The target was the helix-turn-helix of the DnaA protein from Bosea lathyri.

Target sequence: MGLQVNARLQHEIALMAARFRVEPEDIVGRSRLRMAGKARRAVWSRLVTRYPGGAFGIAALAQMFDRTPEAIRRGIEHHRSKRKYWKRPKTRKGKPS

Starting nanobody: QVQLVESGGRLVQTGGSLRLSCAASGDTFNIISMGWFRQAPGKEREFVAAIFFIDDITYYADSVAGRFTISRDNAKNTVALQMNSLKPEDTAIYYCAAFASLGPLRVKTYWGQGTQVTVSS

In silico complex, binder last:
């Protein structure tokens, strides 16, 4: 994993950990805390949306987080489905506001 | 270890402006991004703004977009938050955060002590 890719991953993990009031380790690992799951799915969705072109595709995220590609895809779909009832989703802007 | 010191918080009238500053000191070479969060009495801490150091991409909460600007001075390890068109809803303690890389998939978050911003009607 290249240095810039790793730093972008770490940035998103840290930002979502702070936003959802969990530890970065909760996002990286398999914590079952409700807010850790929400933060992790937000990280996956933001990385896929914000960095198109393959560095953070489904397969790459699966390898990085030690998940199946289907688990990543389902997590992103779950995150996006909760946001479809909002007028302005946080993760659908080019750069999050 | 990283130490963060916020400054600039004060009482200001609705429609006014403030500039907050956050200076990082200590082992700052691994900092990959910095940002601001805020917490109003009786509310959960919320994200305000962040800047990613590799490409200077900035991020804002919807509630402050277009009114607040985050910037940094690499030579000083300082980030600033310019807050314009302030509203009473912006009243909060503003906390600086720094995110430091500890290795693959490992990151540490450092917090400042906070600076009070009060926006009067």

Both the structures and the direction of every change in binding were predicted by computation, and none was confirmed by measurement; residues are numbered sequentially along each chain.

The first design carried p.Ile32Val + p.Ile54Val. In the starting nanobody, Ile32 in CDR1 lay against the target's Ala7, Gln10 and His11, while Ile54 in CDR2 touched its Gln4. The pair was predicted to improve binding, and both mutations were carried forward. The two valines kept the contacts of the isoleucines they replaced, and the binder's Val107 additionally reached the target's Ile13. The slightly smaller side chains may have allowed a better fit, but the contacts alone barely account for the predicted gain, and the two mutations were not separated.

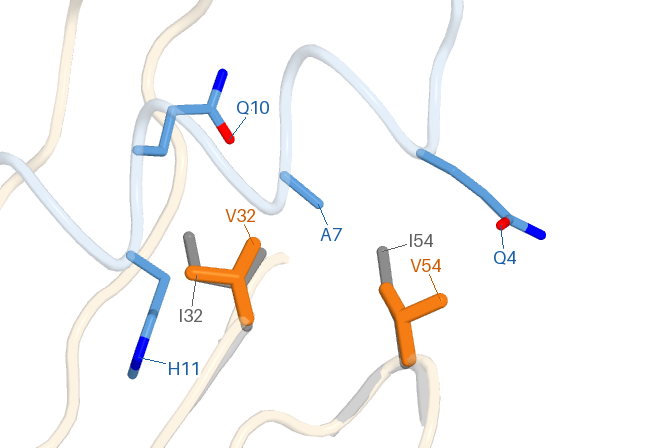
Close-up of p.Ile32Val + p.Ile54Val, with the old side chains in gray, the new ones in orange and the target's Gln4, Ala7, Gln10 and His11 in blue. Dashes in these pictures mark polar contacts in a single prediction; some don't hold up in repeat predictions, and the text doesn't count them.

The next design introduced p.Leu105Ile in CDR3, where the leucine had sat against the target's Leu9 and Val28. The variant was predicted to bind the target better, and it became the incumbent. Ile105 kept both contacts and added the target's Ile13 and Phe65, while the backbone of the neighbouring Pro104 gained a hydrogen bond to Gln10. Leucine and isoleucine are similarly hydrophobic and differ mainly in shape, so the likely reason is that the branched isomer filled this hydrophobic pocket more completely.

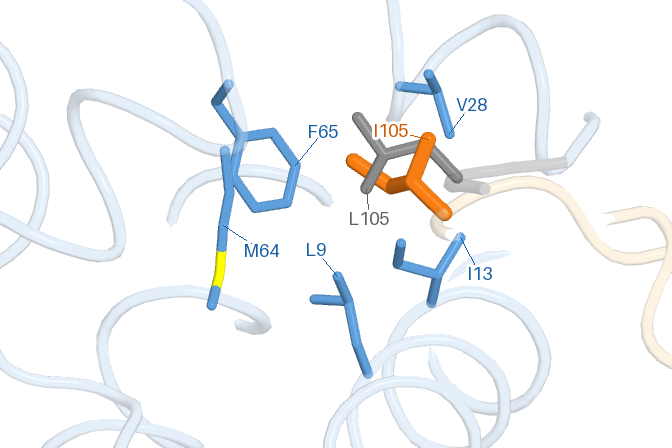
Close-up of p.Leu105Ile beside the target's Leu9, Ile13, Val28, Met64 and Phe65.

Two loops were then changed together, with p.Ser33Gln + p.Phe99Glu. Ser33 in CDR1 had made a hydrogen bond to the target's His11 and packed on it, and Phe99 in CDR3 had rested on Ala14 and Leu15. Compared with the incumbent, the pair was predicted to reduce affinity for the target by a large margin, and it was set aside. The nanobody was modelled in a different pose, with Gln33 bonded to the backbone of the target's Lys84 and both new residues against its Trp86. A charged glutamate is poorly suited to the hydrophobic surface that Phe99 had covered, which may have helped to dislodge the binder, although the share of each mutation is unknown.

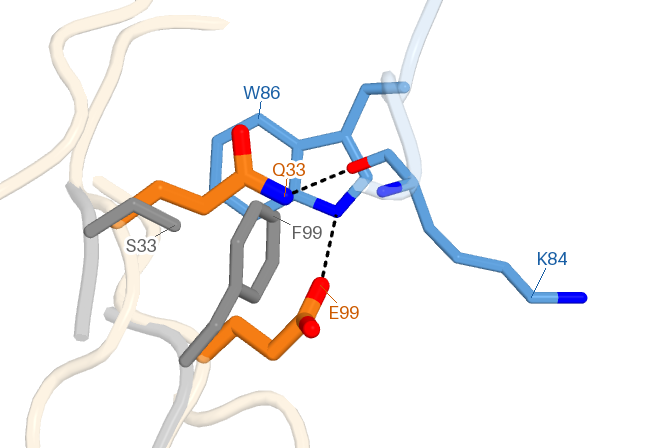
Close-up of p.Ser33Gln + p.Phe99Glu beside the target's Lys84 and Trp86, with the old binder laid onto the new pose.

The design p.Phe52Gln + p.Val107Lys altered CDR2 and CDR3 at once. Phe52 had packed on the target's Ala7, Arg8 and His11, and Val107 on its Gln10, Ile13, Ala14 and Pro24. Its predicted affinity was strongly diminished versus the incumbent, which was retained. The model could not place the complex reliably, so no new contacts can be described. Both mutations put polar or charged groups where hydrophobic ones had packed, a plausible but unseparated cause.

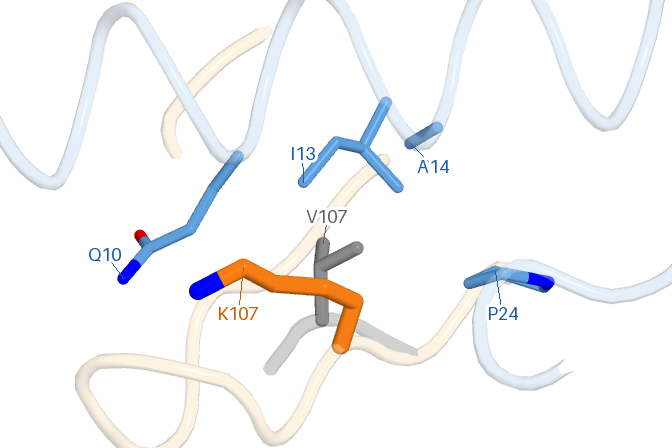
Close-up of p.Val107Lys beside the target's Gln10, Ile13, Ala14 and Pro24, with the variant laid onto the earlier design's pose.

Position 99 was next varied alone, with p.Phe99Asn replacing the ring that lay on the target's Ala14 and Leu15. This mutation was predicted to impair binding severely, and the incumbent stood. No trustworthy arrangement of the complex emerged from the modelling. Asparagine is smaller and polar, and presumably could not replace the hydrophobic cover that the phenylalanine had given to these two residues.

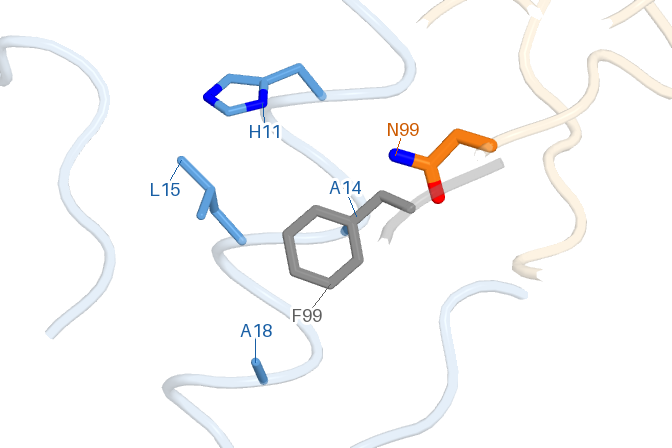
Close-up of p.Phe99Asn beside the target's His11, Ala14, Leu15 and Ala18.

Another mutation at the same site, p.Phe99Tyr, kept the aromatic ring and added a hydroxyl group; the residue replaced was again the phenylalanine on the target's Ala14 and Leu15. The variant was predicted to bind the target much worse, and it was not adopted. Once more the binding pose could not be modelled with confidence. The ring was preserved, so the added polar group, with its small increase in size, was probably what the hydrophobic site did not accommodate.

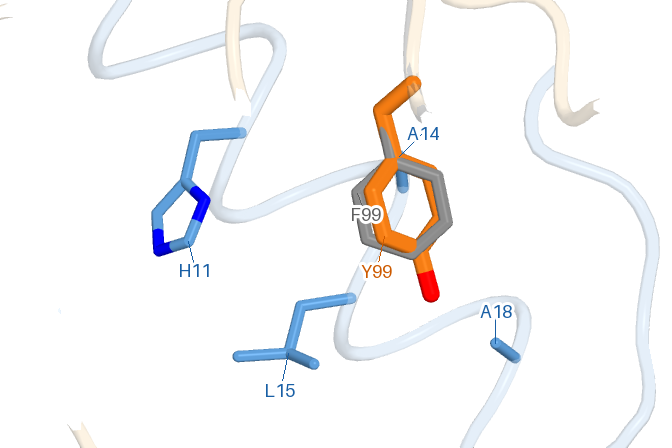
Close-up of p.Phe99Tyr beside the target's His11, Ala14, Leu15 and Ala18, with the variant laid onto the earlier design's pose.

The design p.Phe52Tyr + p.Phe99Thr changed both phenylalanines, the first in contact with the target's Ala7, Arg8 and His11 and the second with its Ala14 and Leu15. Compared with the incumbent, it was predicted to reduce affinity for the target greatly, and the incumbent was kept. The computed pose was again unreliable. Threonine at position 99 removed an aromatic side chain from a hydrophobic contact, which may have contributed to the predicted loss, but the effect of Tyr52 cannot be judged from this pair.

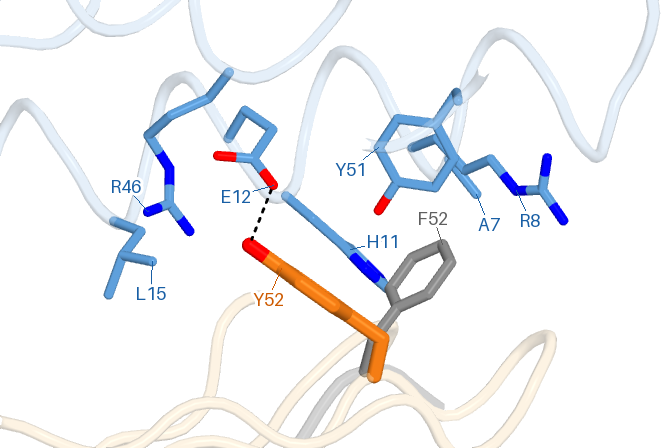
Close-up of p.Phe52Tyr beside the target's Ala7, Arg8, His11, Glu12, Leu15, Arg46 and Tyr51.

In p.Ile57Glu + p.Ser101Gly, the CDR2 isoleucine had made no steady contact with the target, whereas the CDR3 serine had formed a hydrogen bond to its Gln10. The predicted affinity of this design rose above that of the incumbent, and both mutations were carried forward. Glu57 formed salt bridges with the target's Arg8 and Arg50 and a hydrogen bond to its Tyr51, while Gly101 kept only a slight contact with Gln10. The new charge pairing probably outweighed the lost serine bond, although the pair was not tested apart.

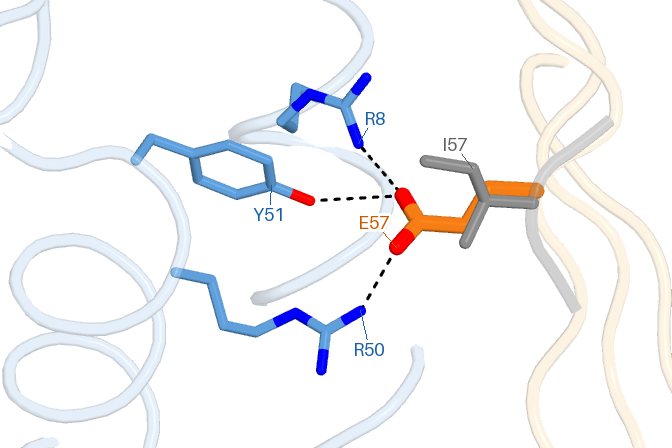
Close-up of p.Ile57Glu beside the target's Arg8, Arg50 and Tyr51.

The mutation p.Val54Ile restored the original residue at a CDR2 position where valine touched the target's Gln4. It was predicted to make no real difference to binding, and the incumbent was left unchanged. Ile54 reached Ala7 as well as Gln4, and the binder's Tyr59 gained a hydrogen bond to Arg8 but lost its packing on Arg50. The extra carbon apparently brought no net advantage at this site.

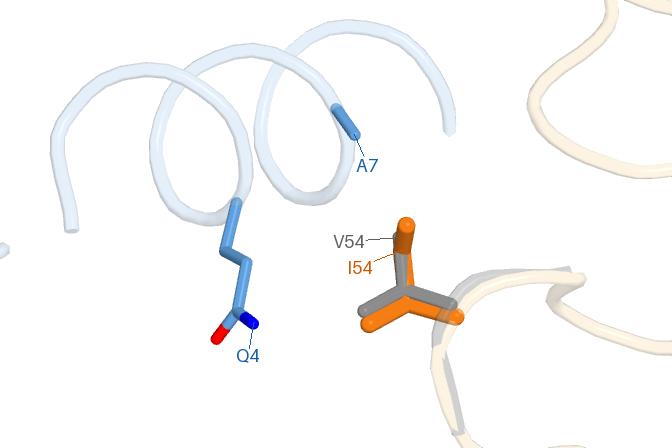
Close-up of p.Val54Ile beside the target's Gln4 and Ala7.

The design p.Glu57Gln + p.Thr109Asn affected the glutamate bound to the target's Arg8, Arg50 and Tyr51, and a CDR3 threonine in only slight contact with its Ala14 and Pro24. It was predicted to bind the target worse, and it was dropped. Asn109 packed on Ala14 and Pro24 and made a hydrogen bond to the backbone of Ala14, yet Gln57 retained only a faint contact with Arg8. Glutamine is nearly the same size as glutamate but uncharged, so loss of the salt bridges is the likeliest cause, though the change at 109 was not tested apart.

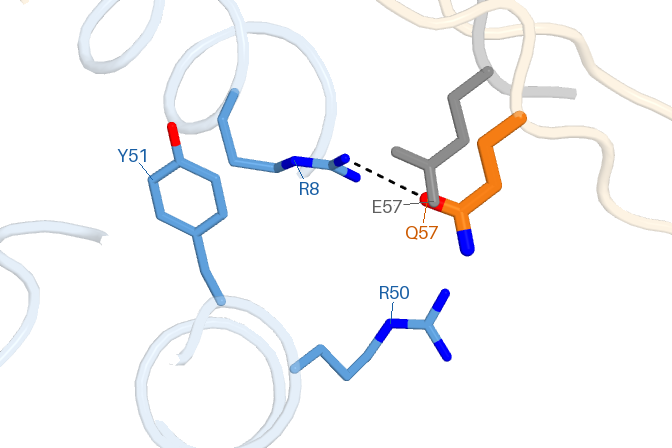
Close-up of p.Glu57Gln beside the target's Arg8, Arg50 and Tyr51.

The following design combined p.Ser33Thr + p.Thr109Phe. Ser33 had bonded to and packed on the target's His11, and Thr109 had lain loosely near its Ala14 and Pro24. Compared with the incumbent, the design was predicted to reduce affinity for the target by a wide margin, and it went no further. Thr33 preserved both contacts with His11, and Phe109 packed on Ala14, Ala17, Ala18 and Pro24. Elsewhere, however, Glu57 lost its bond to Tyr51, Tyr59 its packing on Arg50, and Val107 its contact with Ile13. The bulky phenylalanine may have gained its own contacts by displacing others.

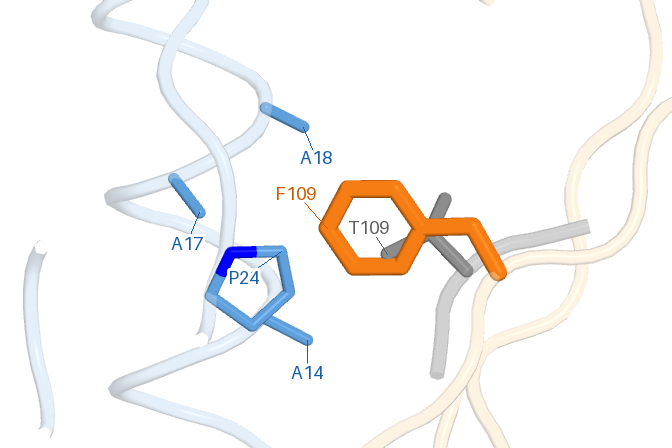
Close-up of p.Thr109Phe beside the target's Ala14, Ala17, Ala18 and Pro24.

Position 52 was then changed alone. In p.Phe52Glu, an acid replaced the phenylalanine that packed on the target's Ala7, Arg8 and His11. The predicted affinity of this design was greatly diminished versus the incumbent, which stayed in place. Glu52 touched only His11, while Glu57 lost its salt bridge with Arg8 and its bond to Tyr51. A nearby arginine evidently did not make a second acid welcome in the model: the loss of hydrophobic packing was probably decisive.

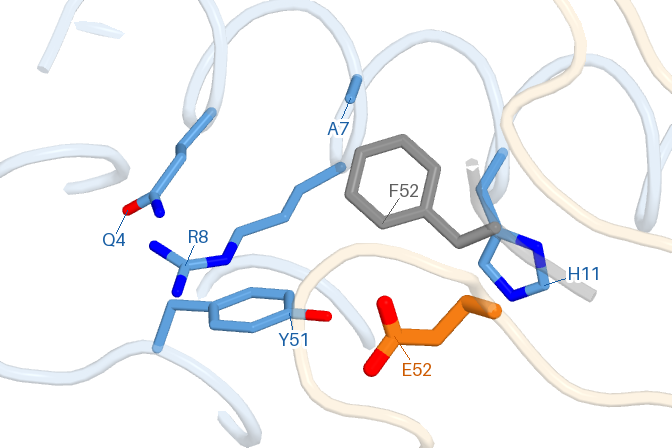
Close-up of p.Phe52Glu beside the target's Gln4, Ala7, Arg8, His11 and Tyr51.

The design p.Ser33Arg + p.Ala50Asp placed two charged residues where Ser33 had bonded to the target's His11 and where Ala50, in CDR2, had lain close to His11 and Leu15 with little real contact. The pair was predicted to impair binding heavily, and the incumbent was retained. The complex could not be modelled dependably. Both replacements were larger and charged, which may have disturbed a closely fitted region, but their effects cannot be separated.

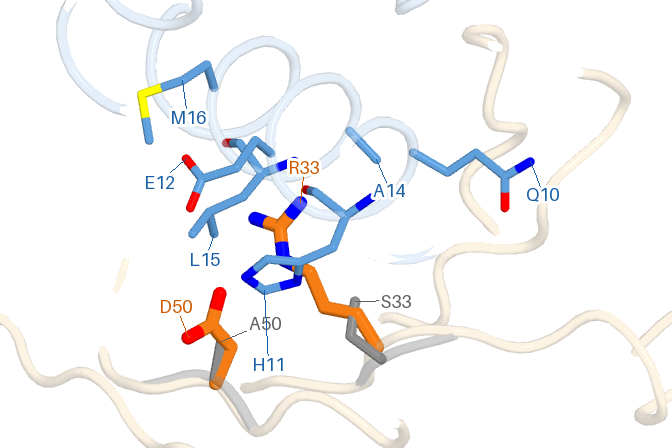
Close-up of p.Ser33Arg + p.Ala50Asp beside the target's Gln10, His11, Glu12, Ala14, Leu15 and Met16, with the variant laid onto the earlier design's pose.

A larger aromatic residue was examined in p.Phe99Trp + p.Thr109Ser. Phe99 had packed on the target's Ala14 and Leu15, and Thr109 had made slight contact with Ala14 and Pro24. The design was predicted to bind the target worse, and it was not carried forward. Trp99 held Ala14 but lost Leu15, and Ser109 stayed only loosely near Pro24. The tryptophan was probably too large to settle as the phenylalanine had, though the serine may have contributed.

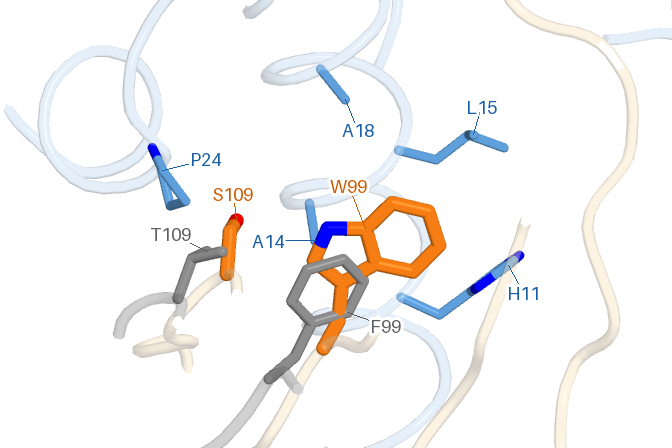
Close-up of p.Phe99Trp + p.Thr109Ser beside the target's His11, Ala14, Leu15, Ala18 and Pro24.

In p.Val54Ser + p.Pro104Thr, the valine had touched the target's Gln4, and the backbone of the CDR3 proline had been hydrogen-bonded to its Gln10. Compared with the incumbent, the design was predicted to preserve affinity for the target, and the incumbent was kept. Ser54 made only a weak contact with Gln4, and Thr104 packed on Asn6. The backbone of Arg106 took up a bond to Gln10, which may have compensated for the one lost at position 104.

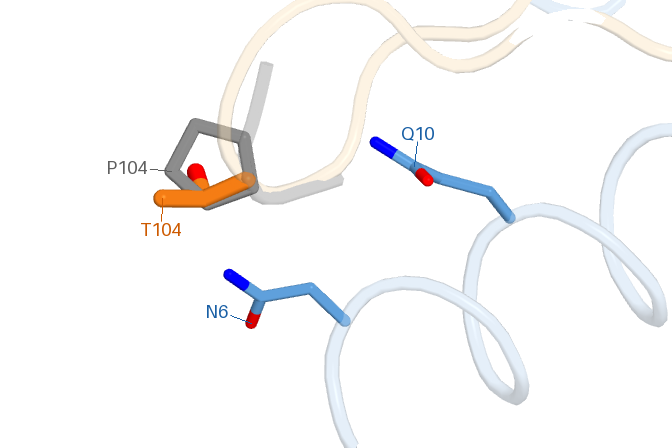
Close-up of p.Pro104Thr beside the target's Asn6 and Gln10.

The single mutation p.Val32Lys replaced the CDR1 valine that packed on the target's Ala7, Gln10 and His11. The predicted affinity of this design was diminished versus the incumbent, which remained. Lys32 still lay against Ala7 and Gln10 but no longer His11, and contacts in CDR3 were lost, including those of Ile105 with Phe65 and Val107 with Ile13. A long, charged side chain was probably a poor substitute for a compact hydrophobic one here.

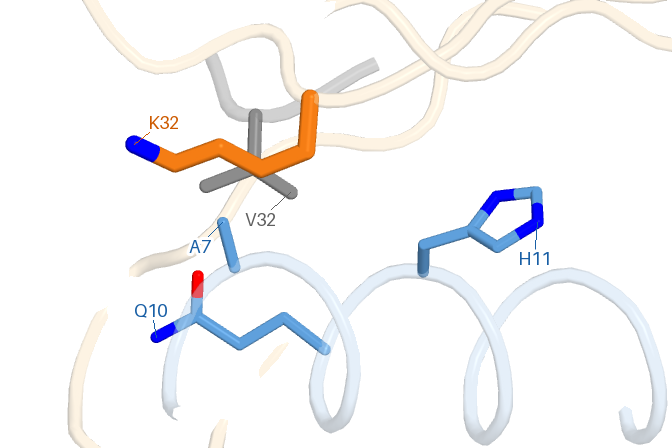
Close-up of p.Val32Lys beside the target's Ala7, Gln10 and His11.

The design p.Gly101Leu + p.Pro104Ile changed two CDR3 positions, the glycine barely in reach of the target's Gln10 and the proline bonded to Gln10 through its backbone. The pair was predicted to impair binding to a large degree, and it was rejected. Leu101 packed on Ala7 and Gln10, and the backbones of Gly103 and Ile105 formed new bonds to Asn6, but Val32 lost its contacts with Gln10 and His11. The added bulk may have shifted the loop; the contact changes were mixed and do not fully explain so large a predicted loss.

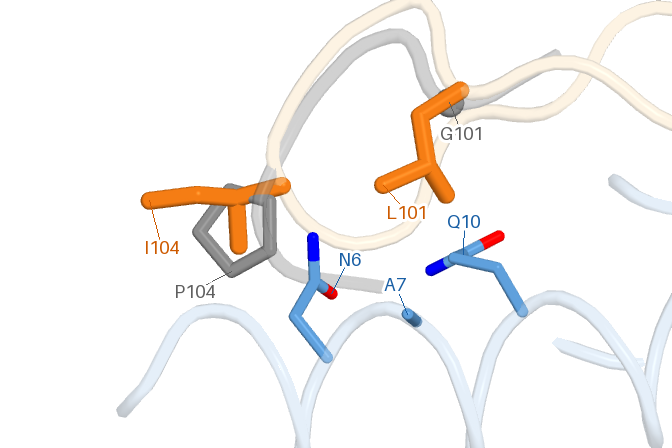
Close-up of p.Gly101Leu + p.Pro104Ile beside the target's Asn6, Ala7 and Gln10.

The design p.Val32Leu + p.Gly101Tyr enlarged two neighbours of the target's Gln10: the valine packed on Ala7, Gln10 and His11, and the glycine with its slight contact. It was predicted to bind the target far worse, and the incumbent was unchanged. No dependable pose was obtained. Both new side chains were bulkier, and crowding is a reasonable inference, though neither was tested alone.

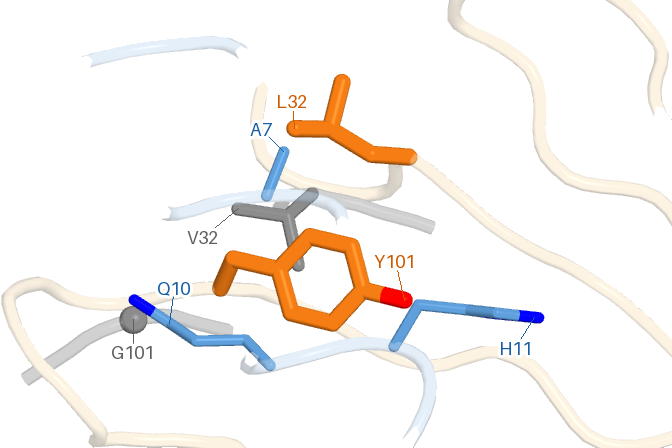
Close-up of p.Val32Leu + p.Gly101Tyr beside the target's Ala7, Gln10 and His11.

The best design overall was therefore the one that added p.Ile57Glu + p.Ser101Gly to the earlier p.Ile32Val + p.Ile54Val and p.Leu105Ile. It was predicted to bind far better than the starting nanobody.

Final nanobody: QVQLVESGGRLVQTGGSLRLSCAASGDTFNIVSMGWFRQAPGKEREFVAAIFFVDDETYYADSVAGRFTISRDNAKNTVALQMNSLKPEDTAIYYCAAFAGLGPIRVKTYWGQGTQVTVSS

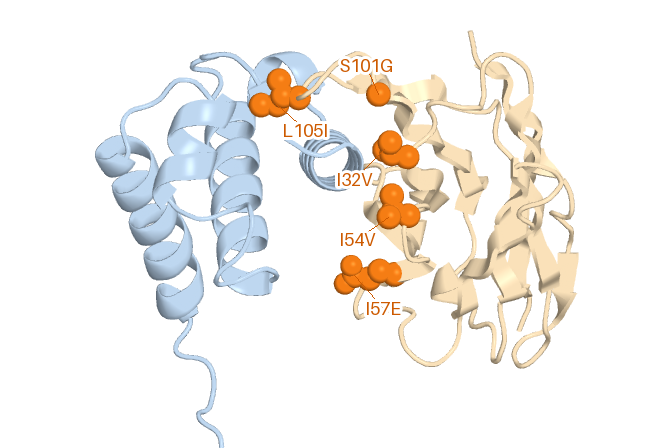
The whole final complex, with the target in pale blue, the binder in pale orange and the side chains that differ from the start as orange spheres.

Taken together, the predictions favored a binder that covered the target's helices with closely fitted hydrophobic side chains and reserved acidic groups for its arginines. Phenylalanine was preferred at position 99, against Ala14 and Leu15: every replacement was predicted to be worse, including asparagine and tyrosine tested alone. Phenylalanine was also favored at position 52, where glutamate alone was strongly unfavorable. Isoleucine suited the pocket around position 105, and a compact hydrophobic residue such as valine suited position 32, where lysine alone was predicted to be worse. Valine at 107 appeared useful, but its only replacement was tested alongside a change at 52.

An acid at position 57 was supported from two directions, since its arrival accompanied a predicted gain and its neutralization a predicted loss, though a second mutation was present each time. Serine at 33, with its bond to His11, was best left alone, as was threonine at 109; all their replacements were predicted to fare worse, but always in company. Glycine at 101 seemed preferable to bulky residues, with the same reservation. Position 54 was tolerant, with valine and isoleucine predicted to be equivalent. Asp55, which paired with Arg8, and Glu44, which paired with Arg21, were never varied, so their importance remains an inference from the modelled contacts. The changes to avoid were polar or charged groups in the hydrophobic contacts at 32, 52 and 99, and, more tentatively, added bulk in the tightly packed loops.